# Tuning a minibinder against a DUF2538 protein

A tyrosine sits next to a glutamate on a helix of our target, a DUF2538 family protein from Bacillaceae. The pair belongs to a broad site that mixes acidic side chains with hydrophobic ones, and our 91-residue minibinder meets it with strands and loops. Every structure here is modelled, and every effect on binding is a computer's judgement of that modelled interface, with nothing measured.

Target sequence: MKMKNKLYFVSEDHKNNYEKMVAKFPSALCDTEYQVACYVSAAPFLFYKFADKLYEFDTPLDWILNWQMKYEPQMEDESDEDYKNRKQEGEAFVNYDLTPSMQQMGEFALNLFNGYKYFNLMNCIGSLDEINYRMFKCALDVRLGYYRGQ

Starting binder: MPAEPVENASAKPRLERDEDGRLQLRIDRHILREDPIEPVIFYVPEEEIPRPGQTLTVTLRSPDGREGTVRLRQFPIEPPFVAARLLTLRR

Modelled complex:
């Protein structure tokens, strides 16, 4: 007999935040890349950083993407003008700080979403408590399609 | 028919070339309660691709003749990622 497993949430707030993310990005109902991005971003210790700007998002991961626009060093093939412009755009959006563990979870979500190259697994999991490690494992299952439609 | 606003539409973060070499952007729409909405495919001229950190709002055409206004934003990450948000669609 097959039993349908419900998606794990670390708290009621995580579940409520996830519902808000999916309302903004309903592709999460049919696309596991969007679903996992919404699920991880909904974690309460992340979500509160950007909740009041969510309606302006173009992706479920704007909060970490804009963070990187603000703080990423100038790239070798990036003009001074392009660097200044993206940094200004990131600064206009980002009025919060991210701890190293928050940044690693953002990079984890980016890796699951589009294959972000610089995610380091051990940097991420080495600082997680048991509750957030369970969420981390569940996110892998979400990305693999085990919770599609939830 | 007039252009109609589209809510909560976003694209997959990939641009791909079709078999003729033309650059395409796929935008998945939310599956509505009663009917799924097919993804919308747009051709993207090379000059309409934003530079890293740039946001553009452009008019794009689909292979089936539809026209949409699309907000394009490129983030400076590896691999390259262009976000797309469909704002209006004309049949």
């Amino acid at each position: 007999m097959k039993m349908k497993n419900k998606l794990y949430f670390v708290s009621e707030d995580h579940k409520n935040n996830y519902e808000k993310m999916v309302a903004k990005f309903p592709s999460a109902l049919c696309d596991t890349e969007y679903q996992v991005a919404c699920y991880v971003s909904a974690a309460p210790f992340l979500f509160y950083k950007f909740a009041d700007k969510l309606y302006e998002f173009d992706t479920p991961l704007d909060w970490i993407l804009n963070w990187q626009m603000k703080y990423e060093p100038q790239m070798e093939d990036e003009s001074d003008e392009d660097y200044k412009n993206r940094k200004q755009e990131g600064e206009a959006f980002v009025n919060y700080d991210l701890t190293p563990s928050m940044q690693q979870m953002g990079e984890f979500a980016l890796n699951l979403f589009n294959g972000y190259k610089y995610f380091n697994l051990m940097n991420c999991i080495g600082s997680l408590d048991e509750i957030n490690y369970r969420m981390f494992k569940c996110a892998l299952d979400v990305r693999l399609g085990y919770y599609r439609g939830q | 028919m007039p252009a109609e606003p589209v809510e909560n539409a976003s694209a997959k973060p990939r641009l791909e070339r079709d078999e003729d070499g033309r650059l395409q952007l796929r935008i998945d729409r939310h599956i509505l309660r009663e009917d799924p909405i097919e993804p919308v495919i747009f051709y993207v001229p090379e000059e309409e691709i934003p530079r890293p950190g740039q946001t553009l709002t452009v008019t794009l055409r689909s292979p089936d003749g539809r026209e949409g206004t699309v907000r394009l934003r490129q983030f400076p990450i590896e691999p390259p990622f262009v976000a797309a948000r469909l704002l209006t669609l004309r049949r």

Each variant makes one or more substitutions in the running best binder and is compared with it.

1. Gln54Arg makes no real difference in silico. The binder's glutamine, on a strand, only grazes the target's Glu89, and arginine merely brushes Asp82 and Glu89. The charge suits these acids, but no salt bridge forms. Gln54 stays.

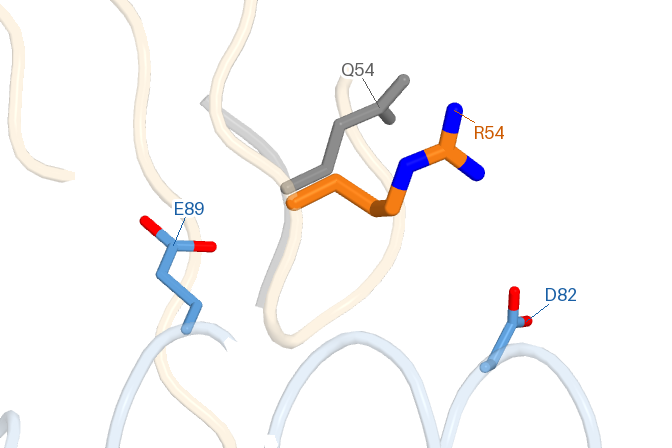
Gln54Arg near the target's Asp82 and Glu89, with the old side chain gray, the new one orange and target residues blue. In every panel, a dashed line is a polar contact in that particular model; the text goes by what most predictions agree on, which may be fewer bonds.

2. Pro36Glu is expected to help, and it joins the running best. Neither residue makes lasting contact with the target. Glutamate may suit this strand better, since proline lacks a backbone NH for strand pairing. Elsewhere, the binder's Lys12 gains a backbone hydrogen bond to the target's Tyr34.

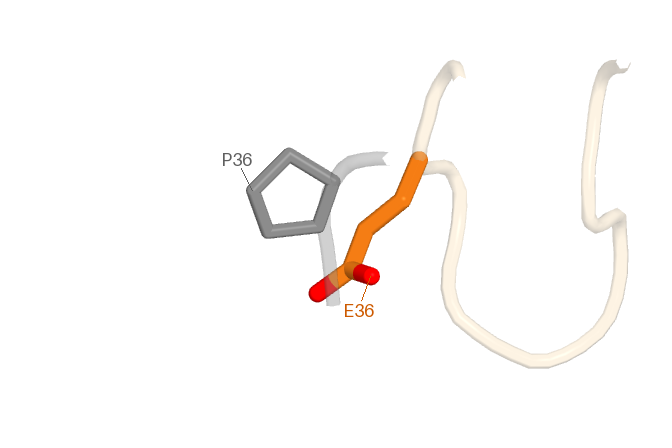
Pro36Glu, with no target residue close enough to draw.

3. Lys12Pro underperforms badly in silico and is dropped. From its loop, the binder's lysine forms a salt bridge with the target's Glu33, lies against Tyr34 and Phe113, and makes hydrogen bonds with both. With proline, the binder has no reliable placement. Losing the charge while stiffening the backbone plausibly undoes an anchor.

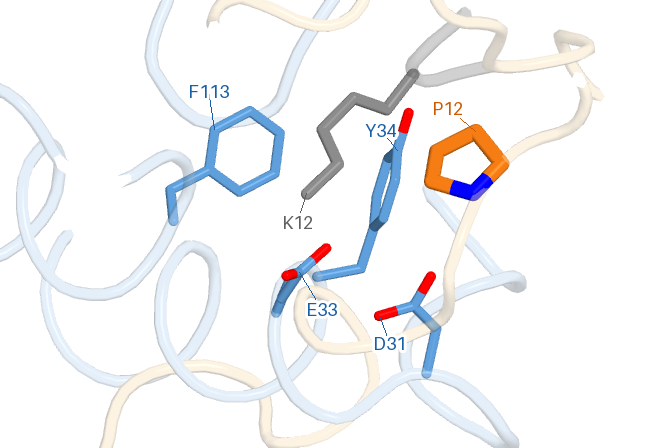
Lys12Pro laid onto the earlier design's pose, with the target's Asp31, Glu33, Tyr34 and Phe113.

4. Phe81Ile leaves predicted binding about level. On this binder strand, isoleucine keeps the ring's contacts with the target's Leu65 and Phe113 and trades Thr59 for Asn114. The patch seems content with either hydrophobic shape. The running best keeps Phe81.

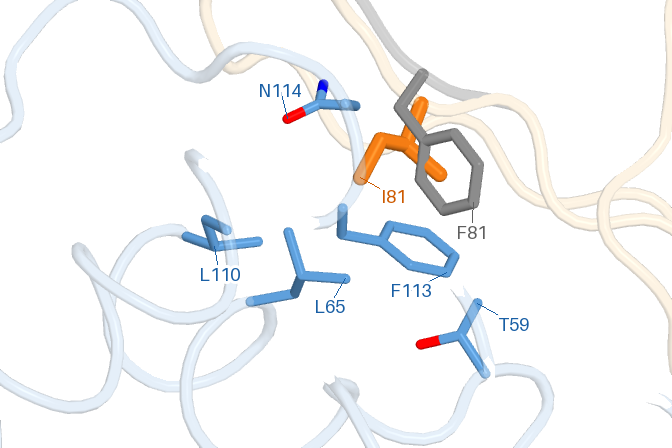
Phe81Ile among the target's Thr59, Leu65, Leu110, Phe113 and Asn114.

5. Pro76Phe is expected to hurt severely. The binder's loop proline rests on the target's Met69, whereas the variant yields no trustworthy complex. Phenylalanine may be too bulky here, or the loop may need proline's rigidity. Pro76 remains.

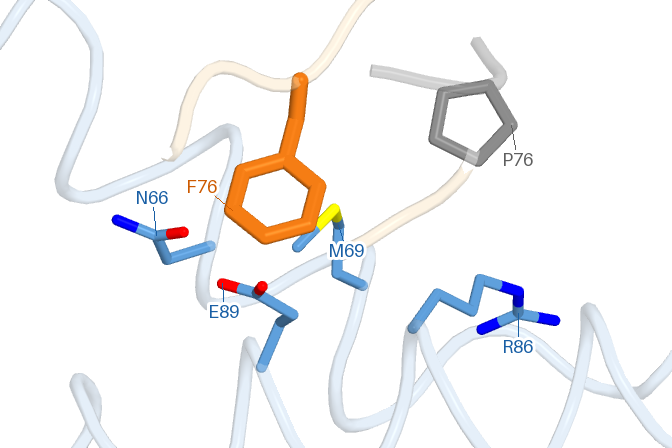
Pro76Phe laid onto the earlier design's pose, with the target's Asn66, Met69, Arg86 and Glu89.

6. Lys12Arg/Phe75Gln/Glu78Pro falls far behind the running best in silico. The binder's Arg12 still pairs with the target's Glu33 but leaves Tyr34, and Gln75 keeps the target's Leu65 but loses Met69. The binder's Pro78 rests on the target's Met75, giving up glutamate's backbone hydrogen bond with Lys117 and its packing against Lys117 and Tyr118. Any of these losses could matter, and the set is discarded.

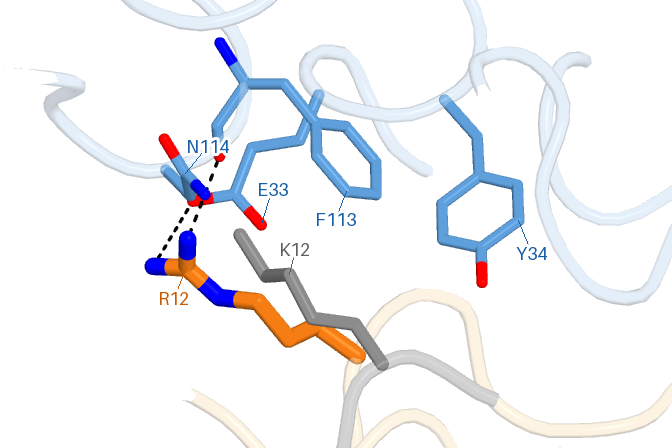
Lys12Arg with the target's Glu33, Tyr34, Phe113 and Asn114.

7. With Arg51Glu, the binder underperforms in silico. Its loop arginine forms a salt bridge with the target's Asp82, and glutamate puts a negative charge beside that same acid. Losing the attraction probably explains the decline, perhaps with added repulsion. Arg51 is retained.

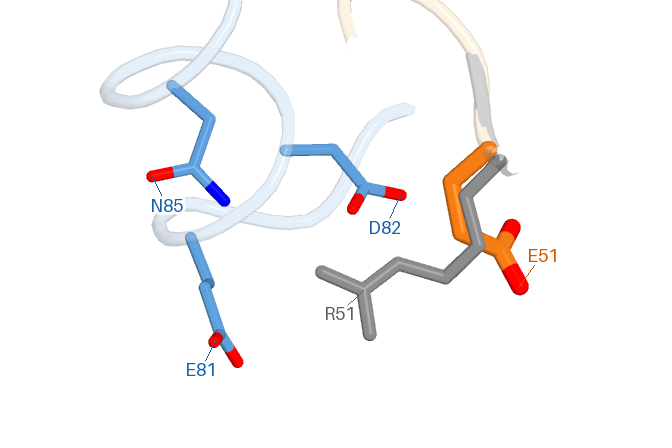
Arg51Glu facing the target's Glu81, Asp82 and Asn85.

8. Lys12Glu/Asp28Tyr/Arg71Ala is expected to hurt and is not kept. The binder's Glu12 holds on to the target's Tyr34 but loses Glu33, while Ala71 forfeits a strand's salt bridge to the target's Asp58. The binder's Tyr28 adds packing against the target's Ser27 and Cys30. Removing positive charge from an acidic site is a likely cost, though no single substitution can be blamed.

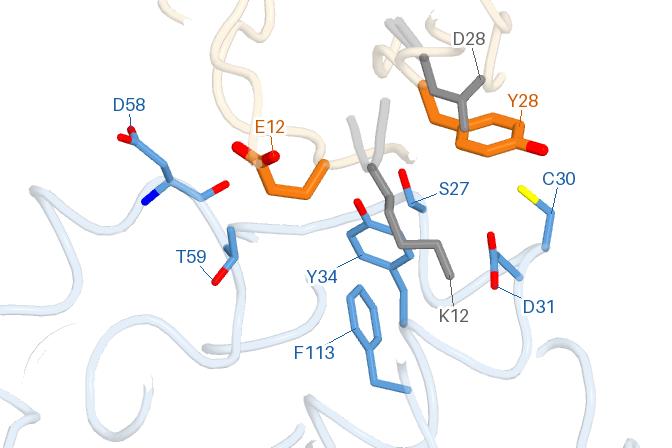
Lys12Glu/Asp28Tyr with the target's Ser27, Cys30, Asp31, Tyr34, Asp58, Thr59 and Phe113.

9. Ala83Lys underperforms by a wide margin in silico. The binder's strand alanine just skims the target's Asp58 and Thr59, whereas lysine presses against both and forms salt bridges with Asp58 and Asp62. Meanwhile, the binder's Arg73 loses its own bridge to the target's Asp62. The long side chain may crowd a close fit and compete with its neighbours, so Ala83 stays.

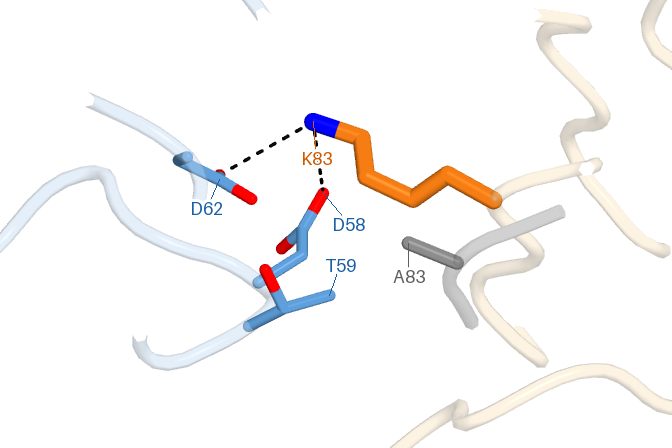
Ala83Lys against the target's Asp58, Thr59 and Asp62.

10. Ala11Val/Lys12Arg/Ile77Ser is expected to hurt considerably. The binder's Val11 adds packing on the target's Tyr34, and Arg12 keeps the target's Glu33 but loses Phe113. In another binder loop, serine gives up isoleucine's hydrophobic contacts with the target's Leu65 and Tyr116. That loss is a reasonable suspect, but so is Arg12, which also featured in variant 6. Nothing carries forward.

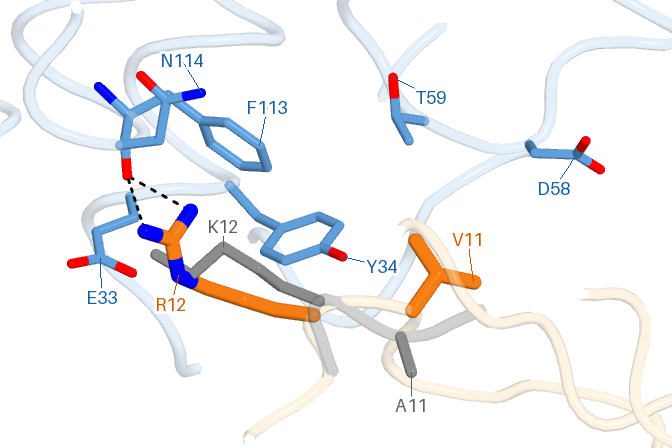
Ala11Val/Lys12Arg with the target's Glu33, Tyr34, Asp58, Thr59, Phe113 and Asn114.

11. Leu56Arg/Phe75Tyr/Phe81Ile outperforms the running best in silico and replaces it. The binder's Tyr75 preserves the ring's packing on the target's Leu65 and Met69, and Ile81 sits as it did in variant 4. Binder position 56 has no stable target contact before or after. Phe81Ile was neutral alone, which hints at a role for the other substitutions or the combination, but their shares cannot be separated.

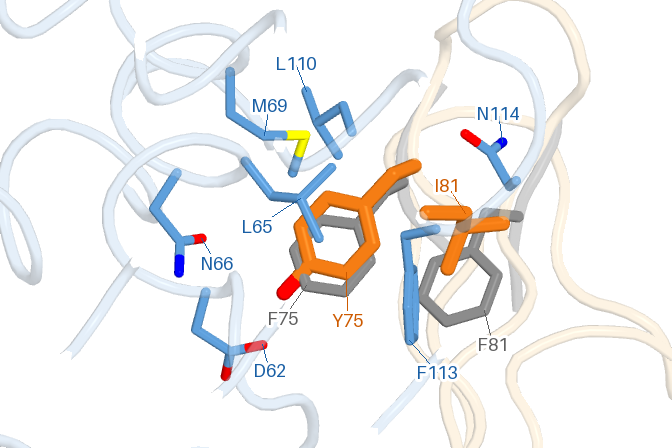
Phe75Tyr/Phe81Ile with the target's Asp62, Leu65, Asn66, Met69, Leu110, Phe113 and Asn114.

12. Glu16Leu is expected to hurt, so Glu16 remains. This binder strand position does not engage the target with either side chain. Some contacts shift elsewhere, but they offer no clear explanation.

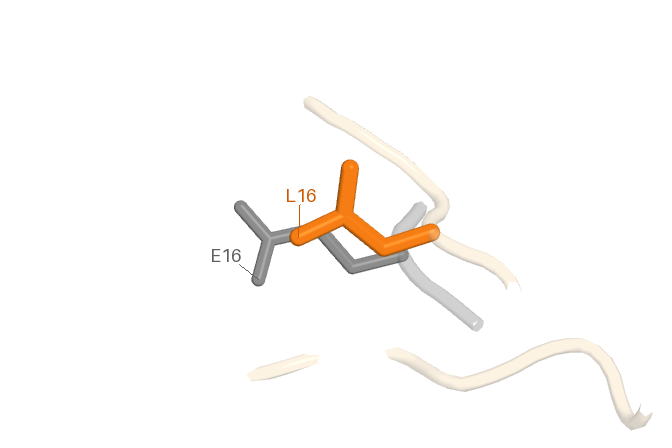
Glu16Leu, with no target residue near enough to show.

13. Ile37Val underperforms in silico and is set aside. The binder's isoleucine reaches from its strand to the target's Pro26 and Cys30, while valine makes no lasting contact. Being one carbon shorter appears to be enough to miss this nonpolar patch.

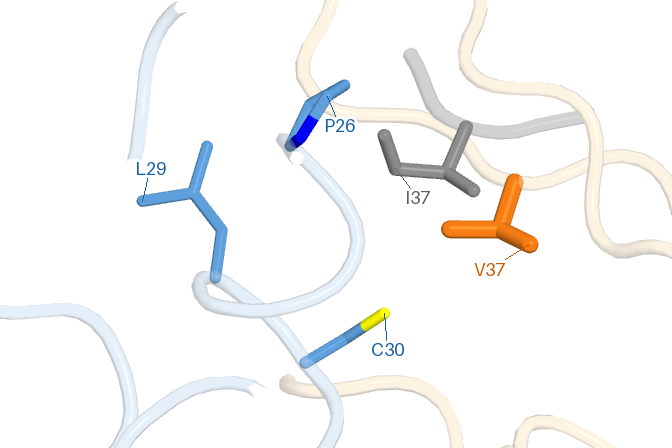
Ile37Val beside the target's Pro26, Leu29 and Cys30.

14. His30Trp is expected to hurt too. The larger ring on this binder strand keeps histidine's contact with the target's Pro26 and adds Leu29. However, the binder's Pro13 comes away from the target's Tyr34 and Phe113, and Lys12 from the target's Asp31. Similar shifts need not be harmful, so the cause is uncertain. His30 stays.

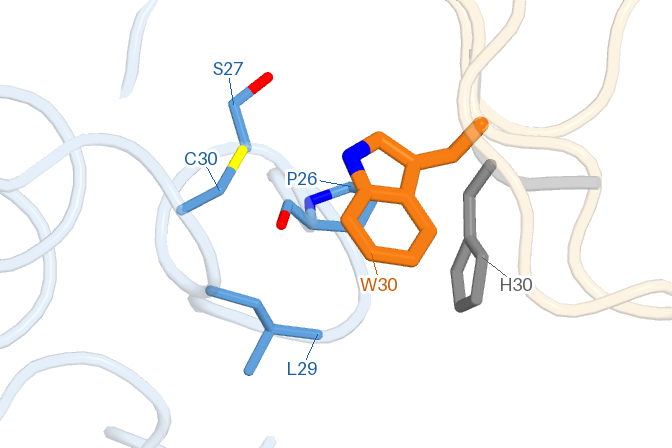
His30Trp with the target's Pro26, Ser27, Leu29 and Cys30.

15. The Thr55Tyr variant underperforms in silico and is dropped. Both side chains on this binder strand only skim the target's Glu89, so the ring adds bulk without finding a partner. Local contacts do not account for the decline.

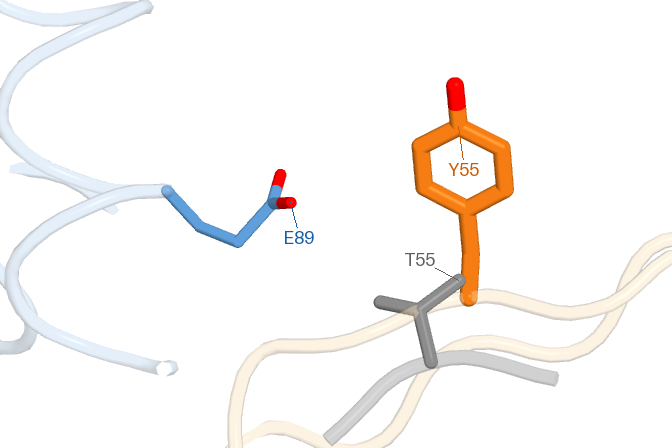
Thr55Tyr near the target's Glu89.

16. Arg29Phe is expected to help, giving a new running best. Neither side chain on this strand holds a target contact, so the benefit is presumably indirect. The binder's Lys12 gains packing on the target's Glu33 and Tyr34 and a hydrogen bond to the Phe113 backbone. As in variant 14, it loses Asp31, and the binder's Pro13 loses its packing, so these shifts alone cannot explain the outcome.

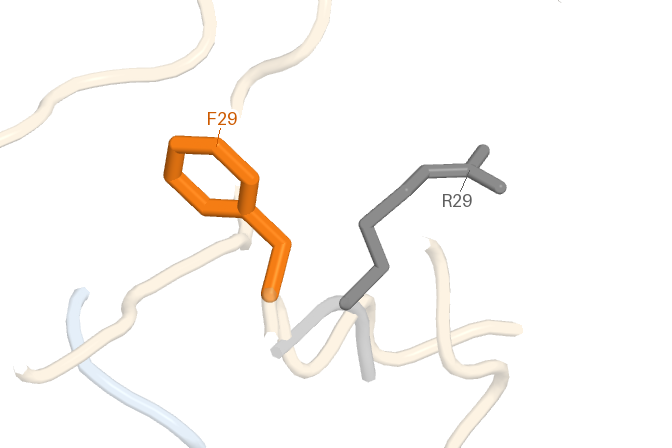
Arg29Phe with the old binder laid onto the new pose and no target residue close enough to draw.

17. Ser10Lys/Ala11Pro/Arg51Trp underperforms heavily in silico and is discarded. The binder's Lys10 gives up serine's hydrogen bonds with the target's Ser27, gaining a salt bridge to Asp58 but approaching the like-charged Lys24. The binder's Pro11 keeps the backbone hydrogen bond to the target's Tyr34, while Trp51 loses the target's Asp82. That lost bridge echoes variant 7, although the substitutions are not tested separately.

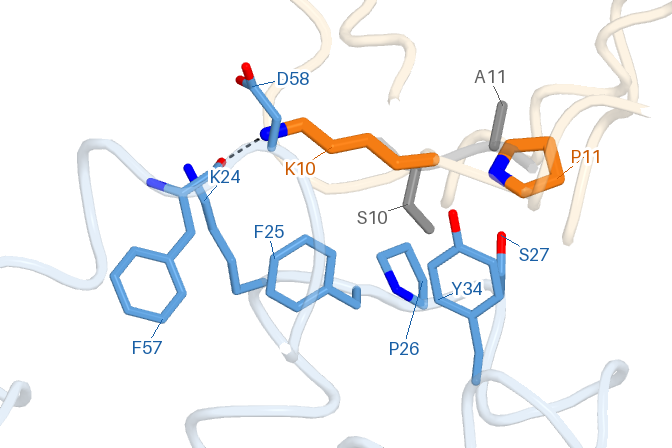
Ser10Lys/Ala11Pro with the target's Lys24, Phe25, Pro26, Ser27, Tyr34, Phe57 and Asp58.

18. Gln54Arg, now on the updated binder, is again expected to make little difference. Glutamine has no persistent contact here, while arginine forms salt bridges with the target's Glu81 and Asp82 and lies against Asn85. Such pairs may gain little if they remain exposed to water. The running best is unchanged.

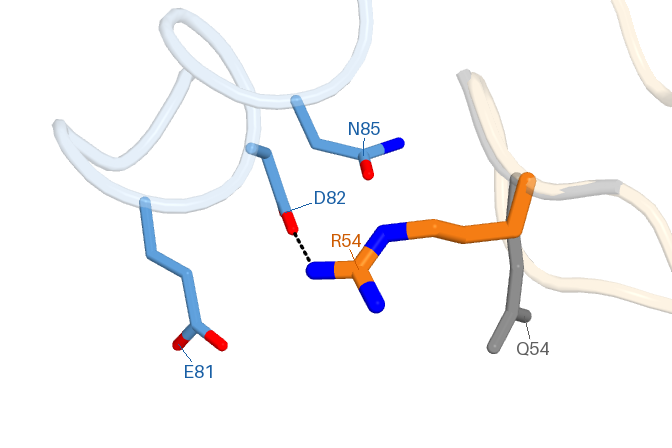
Gln54Arg with the target's Glu81, Asp82 and Asn85.

The best design overall is variant 16, carrying Arg29Phe/Pro36Glu/Leu56Arg/Phe75Tyr/Phe81Ile. It far outperforms the starting binder in silico, and its interface is predicted with confidence.

Final binder: MPAEPVENASAKPRLERDEDGRLQLRIDFHILREDEIEPVIFYVPEEEIPRPGQTRTVTLRSPDGREGTVRLRQYPIEPPIVAARLLTLRR

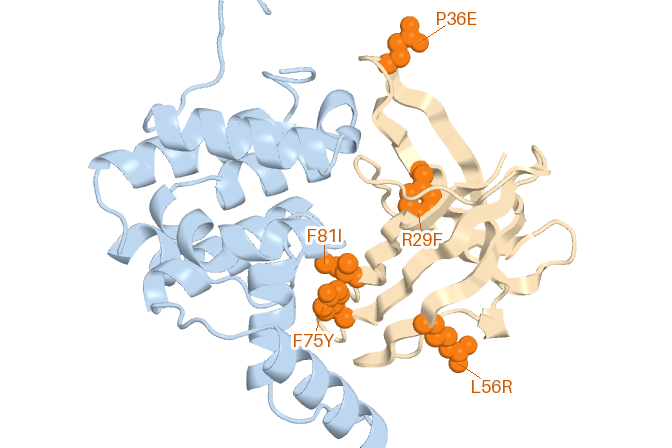
The final complex, with the target pale blue, the binder pale orange and side chains that differ from the start as orange spheres.

What does this target want? The predictions favor hydrophobic cover for its Leu65, Met69, Phe113 and Tyr116, supplied by an aromatic ring at binder position 75, proline at 76, isoleucine at 77, and isoleucine or phenylalanine at 81. The binder's Glu78 adds a backbone hydrogen bond with the target's Lys117. Near the target's Pro26 and Ser27, the favored binder keeps Ser10, His30 and Ile37.

The predictions also favor well-placed positive charge. The binder's Lys12 meets the target's Glu33, Tyr34 and Phe113, and its Arg51 pairs with the target's Asp82. The binder's Arg71 and Arg85 reach the target's Asp58, and its Arg73 reaches the target's Glu89, though these arginines are not tested alone. Phe29 and Glu36 in the binder are favored without steady target contact.

On the binder, the predictions argue against proline at 12, an acid at 51, large rings at 30, 55 or 76, leucine at 16, valine at 37 and lysine at 83. Extra salt bridges do not by themselves improve predicted binding, especially where they displace existing ones.